# Fitting a minibinder to a strand edge on a Bacillus protein

The surface this binder covers is the edge of a β-strand, together with an adjoining loop and a patch of hydrophobic side chains. It belongs to the group-specific protein from the Bacillus cereus group, and the sequence here may be one domain of it.

Target sequence: MCYSSNASGCCPPSQFVSENICGVFHADFPVDVFNDFTGFHLATITIKADSNSAPILVTAKTPSGTIILDNGLNPDNSQTQTLPAVKIVTVSPFSEKTLIAGTYCINIIRRVR

Starting minibinder, 76 residues: SRRRHQYVWPARRQAEIPPADGVSRKELRRLAREAKRTGRPVEVRLAPNRTVITTLRRSEQSGEAYFQAEVIEEEN

Structure prediction before any mutation:
Amino acid sequence: MCYSSNASGCCPPSQFVSENICGVFHADFPVDVFNDFTGFHLATITIKADSNSAPILVTAKTPSGTIILDNGLNPDNSQTQTLPAVKIVTVSPFSEKTLIAGTYCINIIRRVR
Amino acid sequence: SRRRHQYVWPARRQAEIPPADGVSRKELRRLAREAKRTGRPVEVRLAPNRTVITTLRRSEQSGEAYFQAEVIEEEN
Repeated sequence: MCYSSNASGCCPPSQFVSENICGVFHADFPVDVFNDFTGFHLATITIKADSNSAPILVTAKTPSGTIILDNGLNPDNSQTQTLPAVKIVTVSPFSEKTLIAGTYCINIIRRVR
Repeated sequence: SRRRHQYVWPARRQAEIPPADGVSRKELRRLAREAKRTGRPVEVRLAPNRTVITTLRRSEQSGEAYFQAEVIEEEN
């Protein structure tokens, strides 16, 4: 224990691990591409629309509310953001039964002690 | 460390199964049918370090059903 035996030498430095979650989505209704129930230090979220995709609404649910990450991600474009706390990332079409398609990668950095 | 790769498609549009590394489209279709039949996640180990979990989910916003298949690979 750091407090009682050797405060300067017994505590390891803070350590971080990363986890990478990538995926592919095809949908014609809103779908959640990421759900976090554990908490983390940072998440870097990249969404790319396929060339044949309709424009994509990209939103994130955070502890302080829902924010818009991209309000019209066009085909072949990508959006990257780093957020300190995100619970859910959702991709949605703007019109019913309009197909969206794309890829995503989410890099999560968590502190481990 | 672990690598997680997910594939999402509408349940009513099985032709929209994305191409997946390490799992054939035919295999994903079979696992999806089982998940729909049972209503439970279907977990299959394809290799000592590779597991596929297929789940039927529902969009809260639209009420539509979709599948999520997750391929989990452990690194040495």

All structures and effects on binding come from a model, with nothing measured in an assay.

The binder's first strand pairs with the target's backbone at Cys22, Val24 and His26, while its later strands rest against the target's Phe29, Pro30 and Val31. Each step mutates the parent sequence, meaning the best design so far, and is compared with it.

## 1. Arg13Met

Q: The binder's Arg13 sits in a loop and forms a salt bridge with the target's Asp28. What happens with methionine there?

A: The mutation is predicted to stabilize the complex, and Met13 joins the parent sequence. The salt bridge is gone and methionine only grazes Asp28, so the contacts do not explain the gain. Possibly a second positive charge adds little when the binder's Arg12 already pairs with that aspartate.

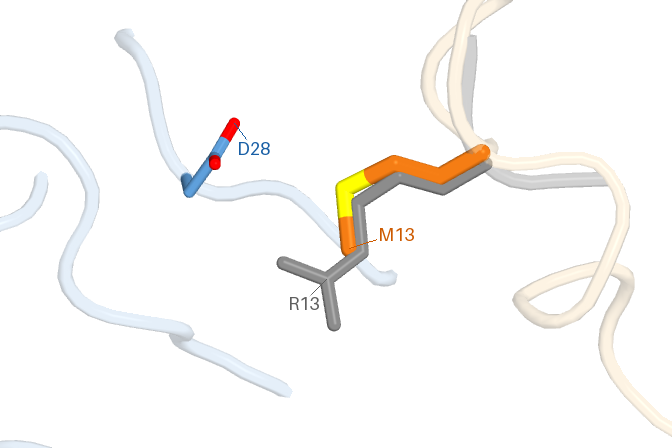
Arg13Met, with the old side chain in gray, the new one in orange and the target's Asp28 in blue. In every panel, a dashed line is a polar contact in that particular model; the text follows the consensus of the predictions, so the two can differ.

## 2. Gln6Val and Glu64Ala

Q: In the binder's first strand, Gln6 pairs with the target's backbone, lies against its Ile21 and hydrogen-bonds to its Tyr104. Glu64, in the binder's fourth strand, touches the target's Phe29. How do valine and alanine fare?

A: Together they are expected to reduce affinity sharply, and both are dropped. The model finds no reliable placement for the binder. Shortening both side chains may remove support in separate places, but their effects cannot be told apart.

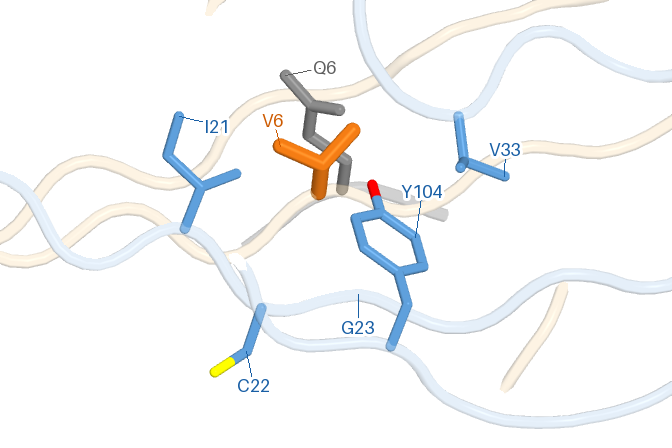
Gln6Val with the target's Ile21, Cys22, Gly23, Val33 and Tyr104.

## 3. Val8Ser

Q: The binder's Val8 makes backbone hydrogen bonds with the target's Val24 and His26, and its side chain nestles against the target's Phe25 and Val31. What does serine do here?

A: It is predicted to be very harmful, so valine stays. No dependable bound arrangement emerges. A small polar side chain probably leaves the hydrophobic patch poorly covered, and serine also favors strands less than valine does.

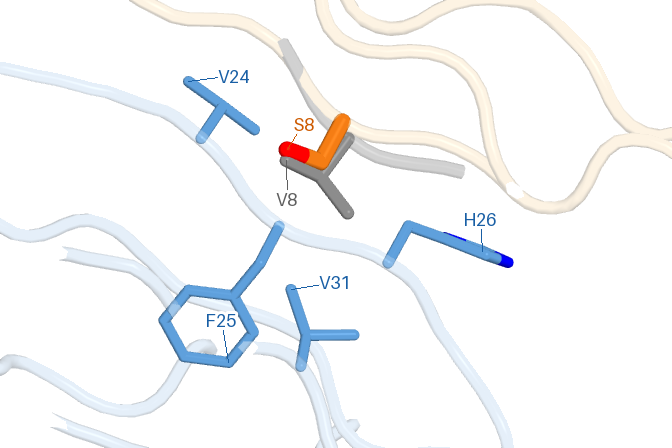
Val8Ser beside the target's Val24, Phe25, His26 and Val31.

## 4. His5Arg

Q: His5, in the binder's first strand, rests on the target's Cys22. What if it becomes arginine?

A: This is predicted to destabilize the complex, and His5 is retained. Arg5 hardly reaches Cys22, and the binder's neighboring Arg4 loses its backbone hydrogen bond to that residue. The binder's Glu60 also ends up near the target's Asp32, another negative charge. A small shift that loosens the strand pairing is a plausible cause.

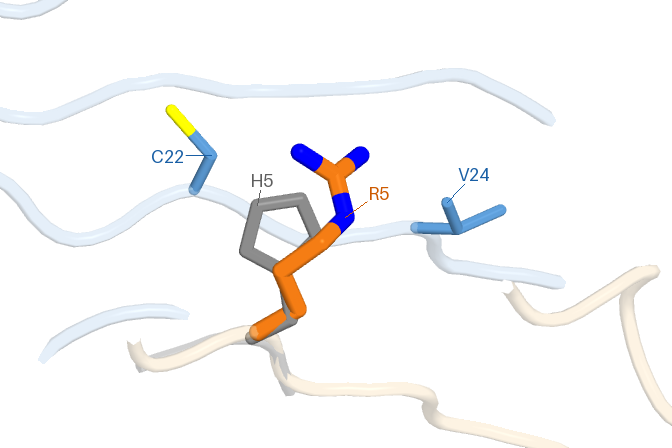
His5Arg with the target's Cys22 and Val24.

## 5. Ser62Asp

Q: The binder's loop residue Ser62 just brushes the target's Phe29 and Pro30. How does aspartate compare?

A: Aspartate is expected to reduce affinity greatly and is left behind. It makes the same faint contacts, which offer no explanation. One guess is that extra negative charge sits badly between the binder's Glu60 and Glu64.

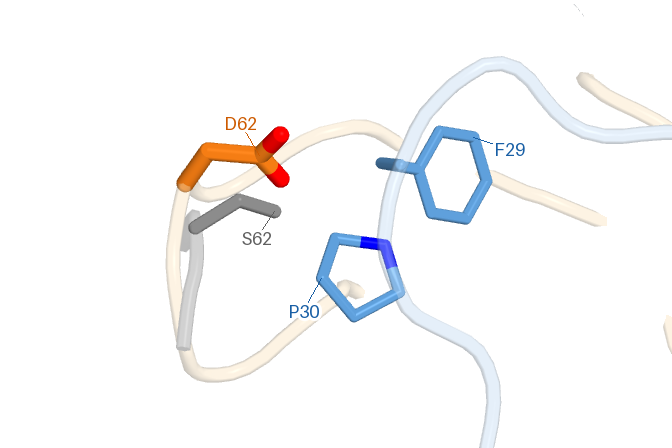
Ser62Asp near the target's Phe29 and Pro30.

## 6. Val8Trp and Tyr66Lys

Q: The binder's Val8 meets the target's Phe25 and Val31, while Tyr66, in the binder's fourth strand, covers the target's Phe29 and Val31. What follows from tryptophan and lysine in their places?

A: The pair is predicted to destabilize the complex severely, leaving the parent sequence unchanged. The binder can no longer be positioned with confidence. Tryptophan may be too bulky, and lysine may be a poor substitute for an aromatic ring on a nonpolar surface. Either or both could be responsible.

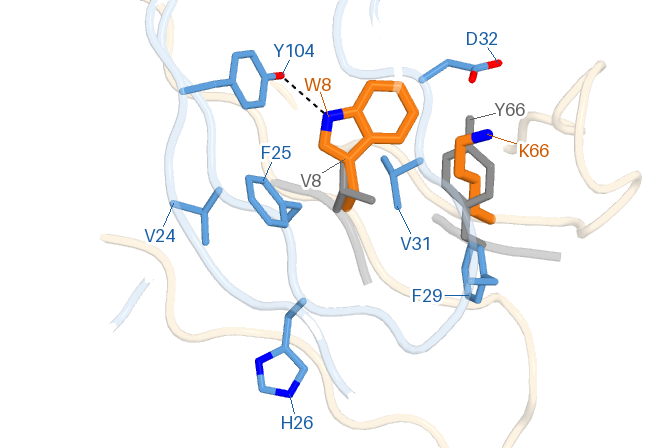
Val8Trp and Tyr66Lys among target residues including Phe25, Phe29 and Val31.

## 7. Gln6Met

Q: The binder's Gln6 uses its side chain to contact the target's Ile21 and Tyr104. What does methionine, similar in length but nonpolar, change?

A: It is expected to enhance affinity, and Met6 is carried forward. Backbone pairing with the target's Cys22 and Val24 persists, while the Ile21 contact and the Tyr104 hydrogen bond disappear. These losses do not account for the gain, although methionine may be easier to shield from water than an amide.

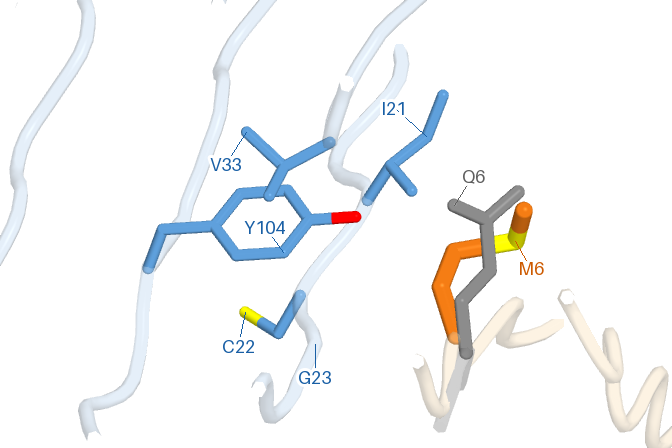
Gln6Met with the target's Ile21, Cys22, Gly23, Val33 and Tyr104.

## 8. Met13Arg

Q: The binder's Met13 makes only glancing contact with the target's Asp28. What happens if arginine returns, now that Met6 is present?

A: The reversal is predicted to be harmful, so Met13 remains. The salt bridge to Asp28 does form again. In agreement with step 1, this suggests that the charge pair does not repay the cost of ordering arginine and stripping away its water.

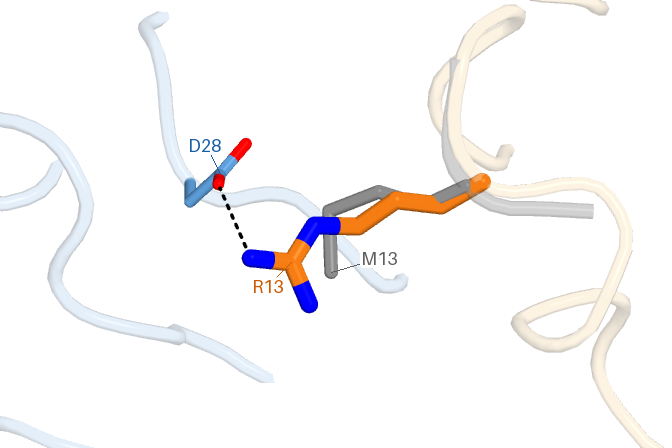
Met13Arg beside the target's Asp28.

## 9. Met13Leu

Q: What if the binder's Met13, at the fringe of the target's Asp28, becomes leucine?

A: The swap is predicted to be harmless but brings no clear benefit, and the parent sequence keeps methionine. Leu13 skims Asp28 just as lightly. The exact shape of an uncharged side chain seems to matter little here, at least between these two.

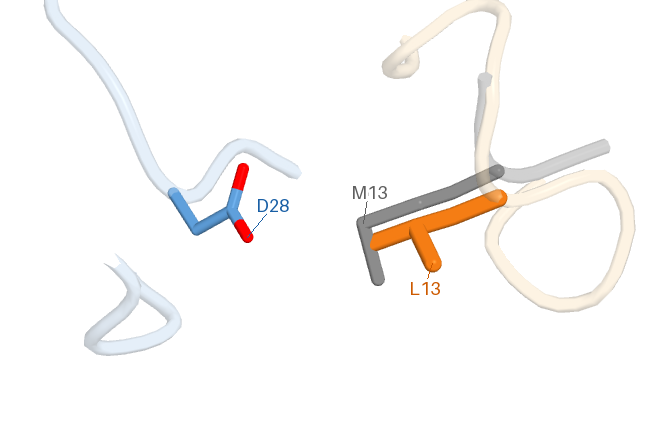
Met13Leu beside the target's Asp28.

## 10. Glu16Asp

Q: From a binder loop, Glu16 hydrogen-bonds to the target's His26 through both backbone and side chain, and leans on the target's Leu99. How does the shorter aspartate do?

A: Shortening is expected to reduce affinity, so Glu16 stays. Asp16 keeps only the backbone hydrogen bond, although elsewhere the binder's Gln68 gains a bond to the target's Asn35. Since the charge is unchanged, lost reach is the likely reason.

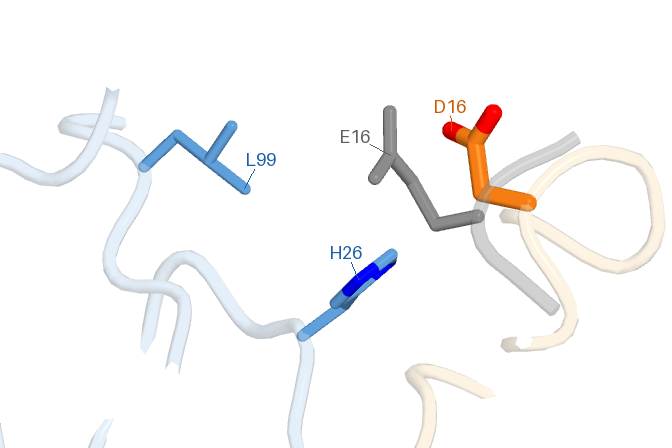
Glu16Asp with the target's His26 and Leu99.

## 11. Pro10Gln and Tyr66Trp

Q: Pro10, in the binder's first strand, fits against the target's His26, Ala27 and Phe29. The binder's Tyr66 contacts the target's Phe29 and Val31 and, in this parent sequence, hydrogen-bonds to the backbone of its Asp32. What do glutamine and tryptophan bring?

A: The combination is predicted to be highly harmful and is discarded. The model settles on no trustworthy complex. Losing proline's compact ring or tyrosine's hydroxyl could each matter, but this step isolates neither.

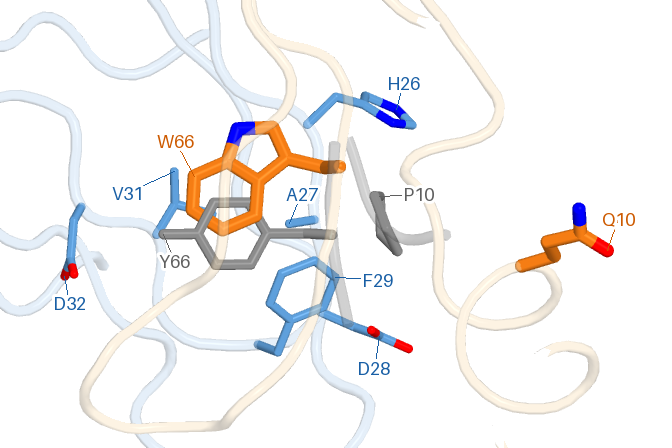
Pro10Gln and Tyr66Trp among target residues including His26, Ala27, Phe29, Val31 and Asp32.

## 12. Val8His

Q: The binder's Val8 faces the target's Phe25 and Val31. How does histidine suit that spot?

A: Histidine is predicted to destabilize the complex strongly, and valine is kept. His8 preserves the old contacts, reaches the target's Val33 and hydrogen-bonds to its Tyr104. Burying a polar ring probably costs more than these additions return. The binder's Glu60 also approaches the target's Asp32, which may add repulsion.

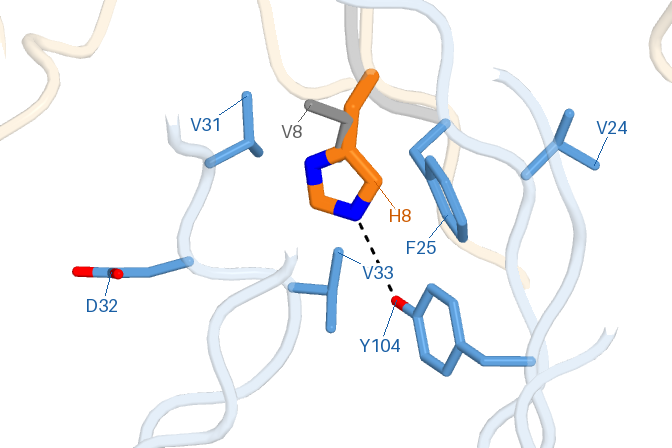
Val8His among target residues including Phe25, Val31, Val33 and Tyr104.

## 13. Arg4Ile and Gln61Trp

Q: In the first strand, the binder's Arg4 forms a salt bridge with the target's Glu19, touches its Ile21 and pairs with its Cys22. The binder's loop residue Gln61 lies on the target's Pro30. What happens with isoleucine and tryptophan?

A: These mutations are expected to reduce affinity by a wide margin, and neither is adopted. The binder's position becomes uncertain. Isoleucine cannot form the salt bridge and tryptophan may crowd the loop, but the blame cannot be assigned.

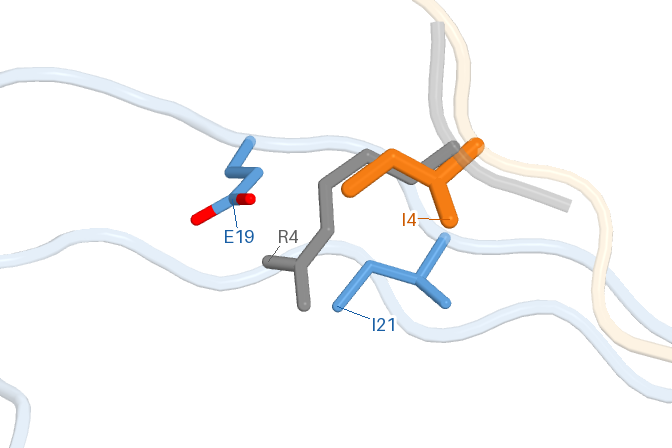
Arg4Ile with the target's Glu19 and Ile21.

## 14. Glu64Asp

Q: The binder's Glu64 lies along the target's Phe29. What is the effect of trimming it to aspartate?

A: The mutation is predicted to be harmful, so glutamate remains. Asp64 still meets Phe29, leaving no obvious cause in the contacts. Aspartate's weaker preference for strands may contribute.

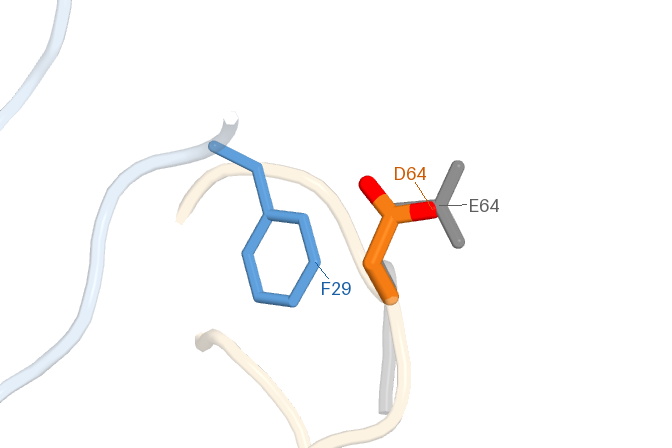
Glu64Asp beside the target's Phe29.

## 15. Met6Asn and Val8Leu

Q: The binder's Met6 and Val8 both pair with the target's backbone, and Val8 also touches the target's Phe25 and Val31. How do asparagine and leucine fare?

A: Together they are predicted to stabilize the complex, and both enter the parent sequence. The backbone pairing holds, Asn6 hydrogen-bonds to the target's Tyr104, and Leu8 adds the target's Val33 to valine's contacts. Leucine plausibly covers more of the patch without histidine's polarity, though neither mutation can be credited alone.

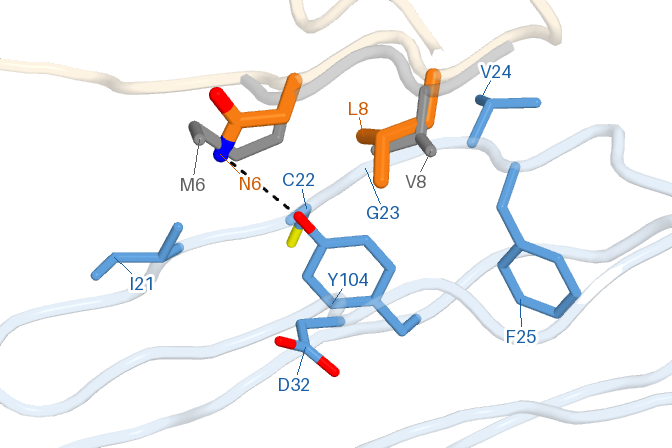
Met6Asn and Val8Leu among target residues including Cys22, Val24, Phe25 and Tyr104.

## 16. His5Val and Gln61Tyr

Q: The binder's His5 lies over the target's Cys22 and Gly23, and the binder's Gln61 over the target's Pro30. What do valine and tyrosine change?

A: They are expected to reduce affinity and are not kept. Tyr61 holds on to Pro30 and reaches the target's Thr90, but Val5 scarcely meets Cys22 and Gly23, and the binder's Leu8 loses the target's Val31. The lost packing may outweigh the new contact, with each mutation's share unknown.

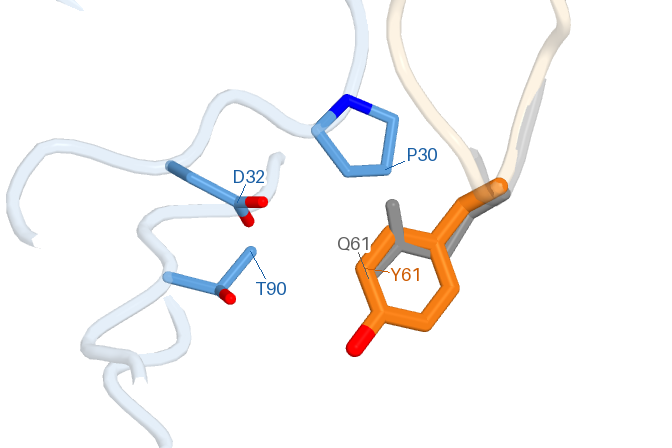
Gln61Tyr with the target's Pro30, Asp32 and Thr90.

## The resulting design

The best design comes from step 15 and differs from the start by Gln6Asn, Val8Leu and Arg13Met. Together, these are predicted to stabilize the complex greatly, and the interface is modelled with confidence.

Final sequence: SRRRHNYLWPARMQAEIPPADGVSRKELRRLAREAKRTGRPVEVRLAPNRTVITTLRRSEQSGEAYFQAEVIEEEN

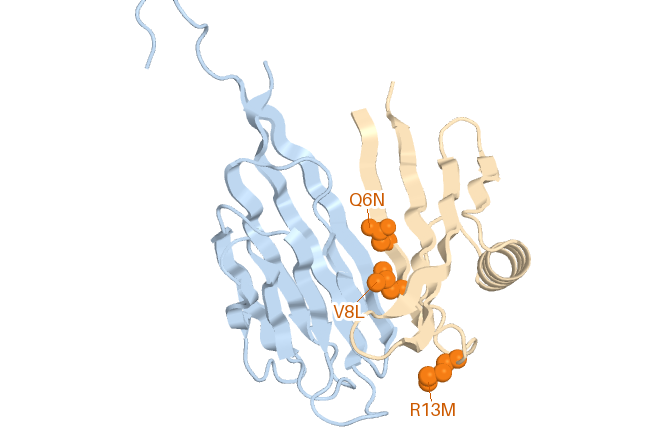
The whole final complex, with the target in pale blue, the binder in pale orange and side chains that differ from the start as orange spheres.

## What this target wants from a binder

The predictions favor a strand whose positions 4, 6 and 8 pair with the target's Cys22, Val24 and His26. Binder position 8 suits a medium aliphatic side chain facing the target's Phe25, Val31 and Val33, while serine and histidine fare very poorly. Position 6 accepts methionine, or asparagine alongside Leu8, and position 5 prefers histidine to arginine.

Elsewhere on the binder, the predictions favor methionine or leucine over arginine at 13, and glutamate over aspartate at 16 and 64. Aspartate at 62 is best avoided. The binder's Arg4, paired with the target's Glu19, and its Pro10, Gln61 and Tyr66, around the target's Phe29 and Pro30, look worth keeping, although they change only in paired mutations. An added salt bridge or hydrogen bond does not by itself ensure higher predicted affinity.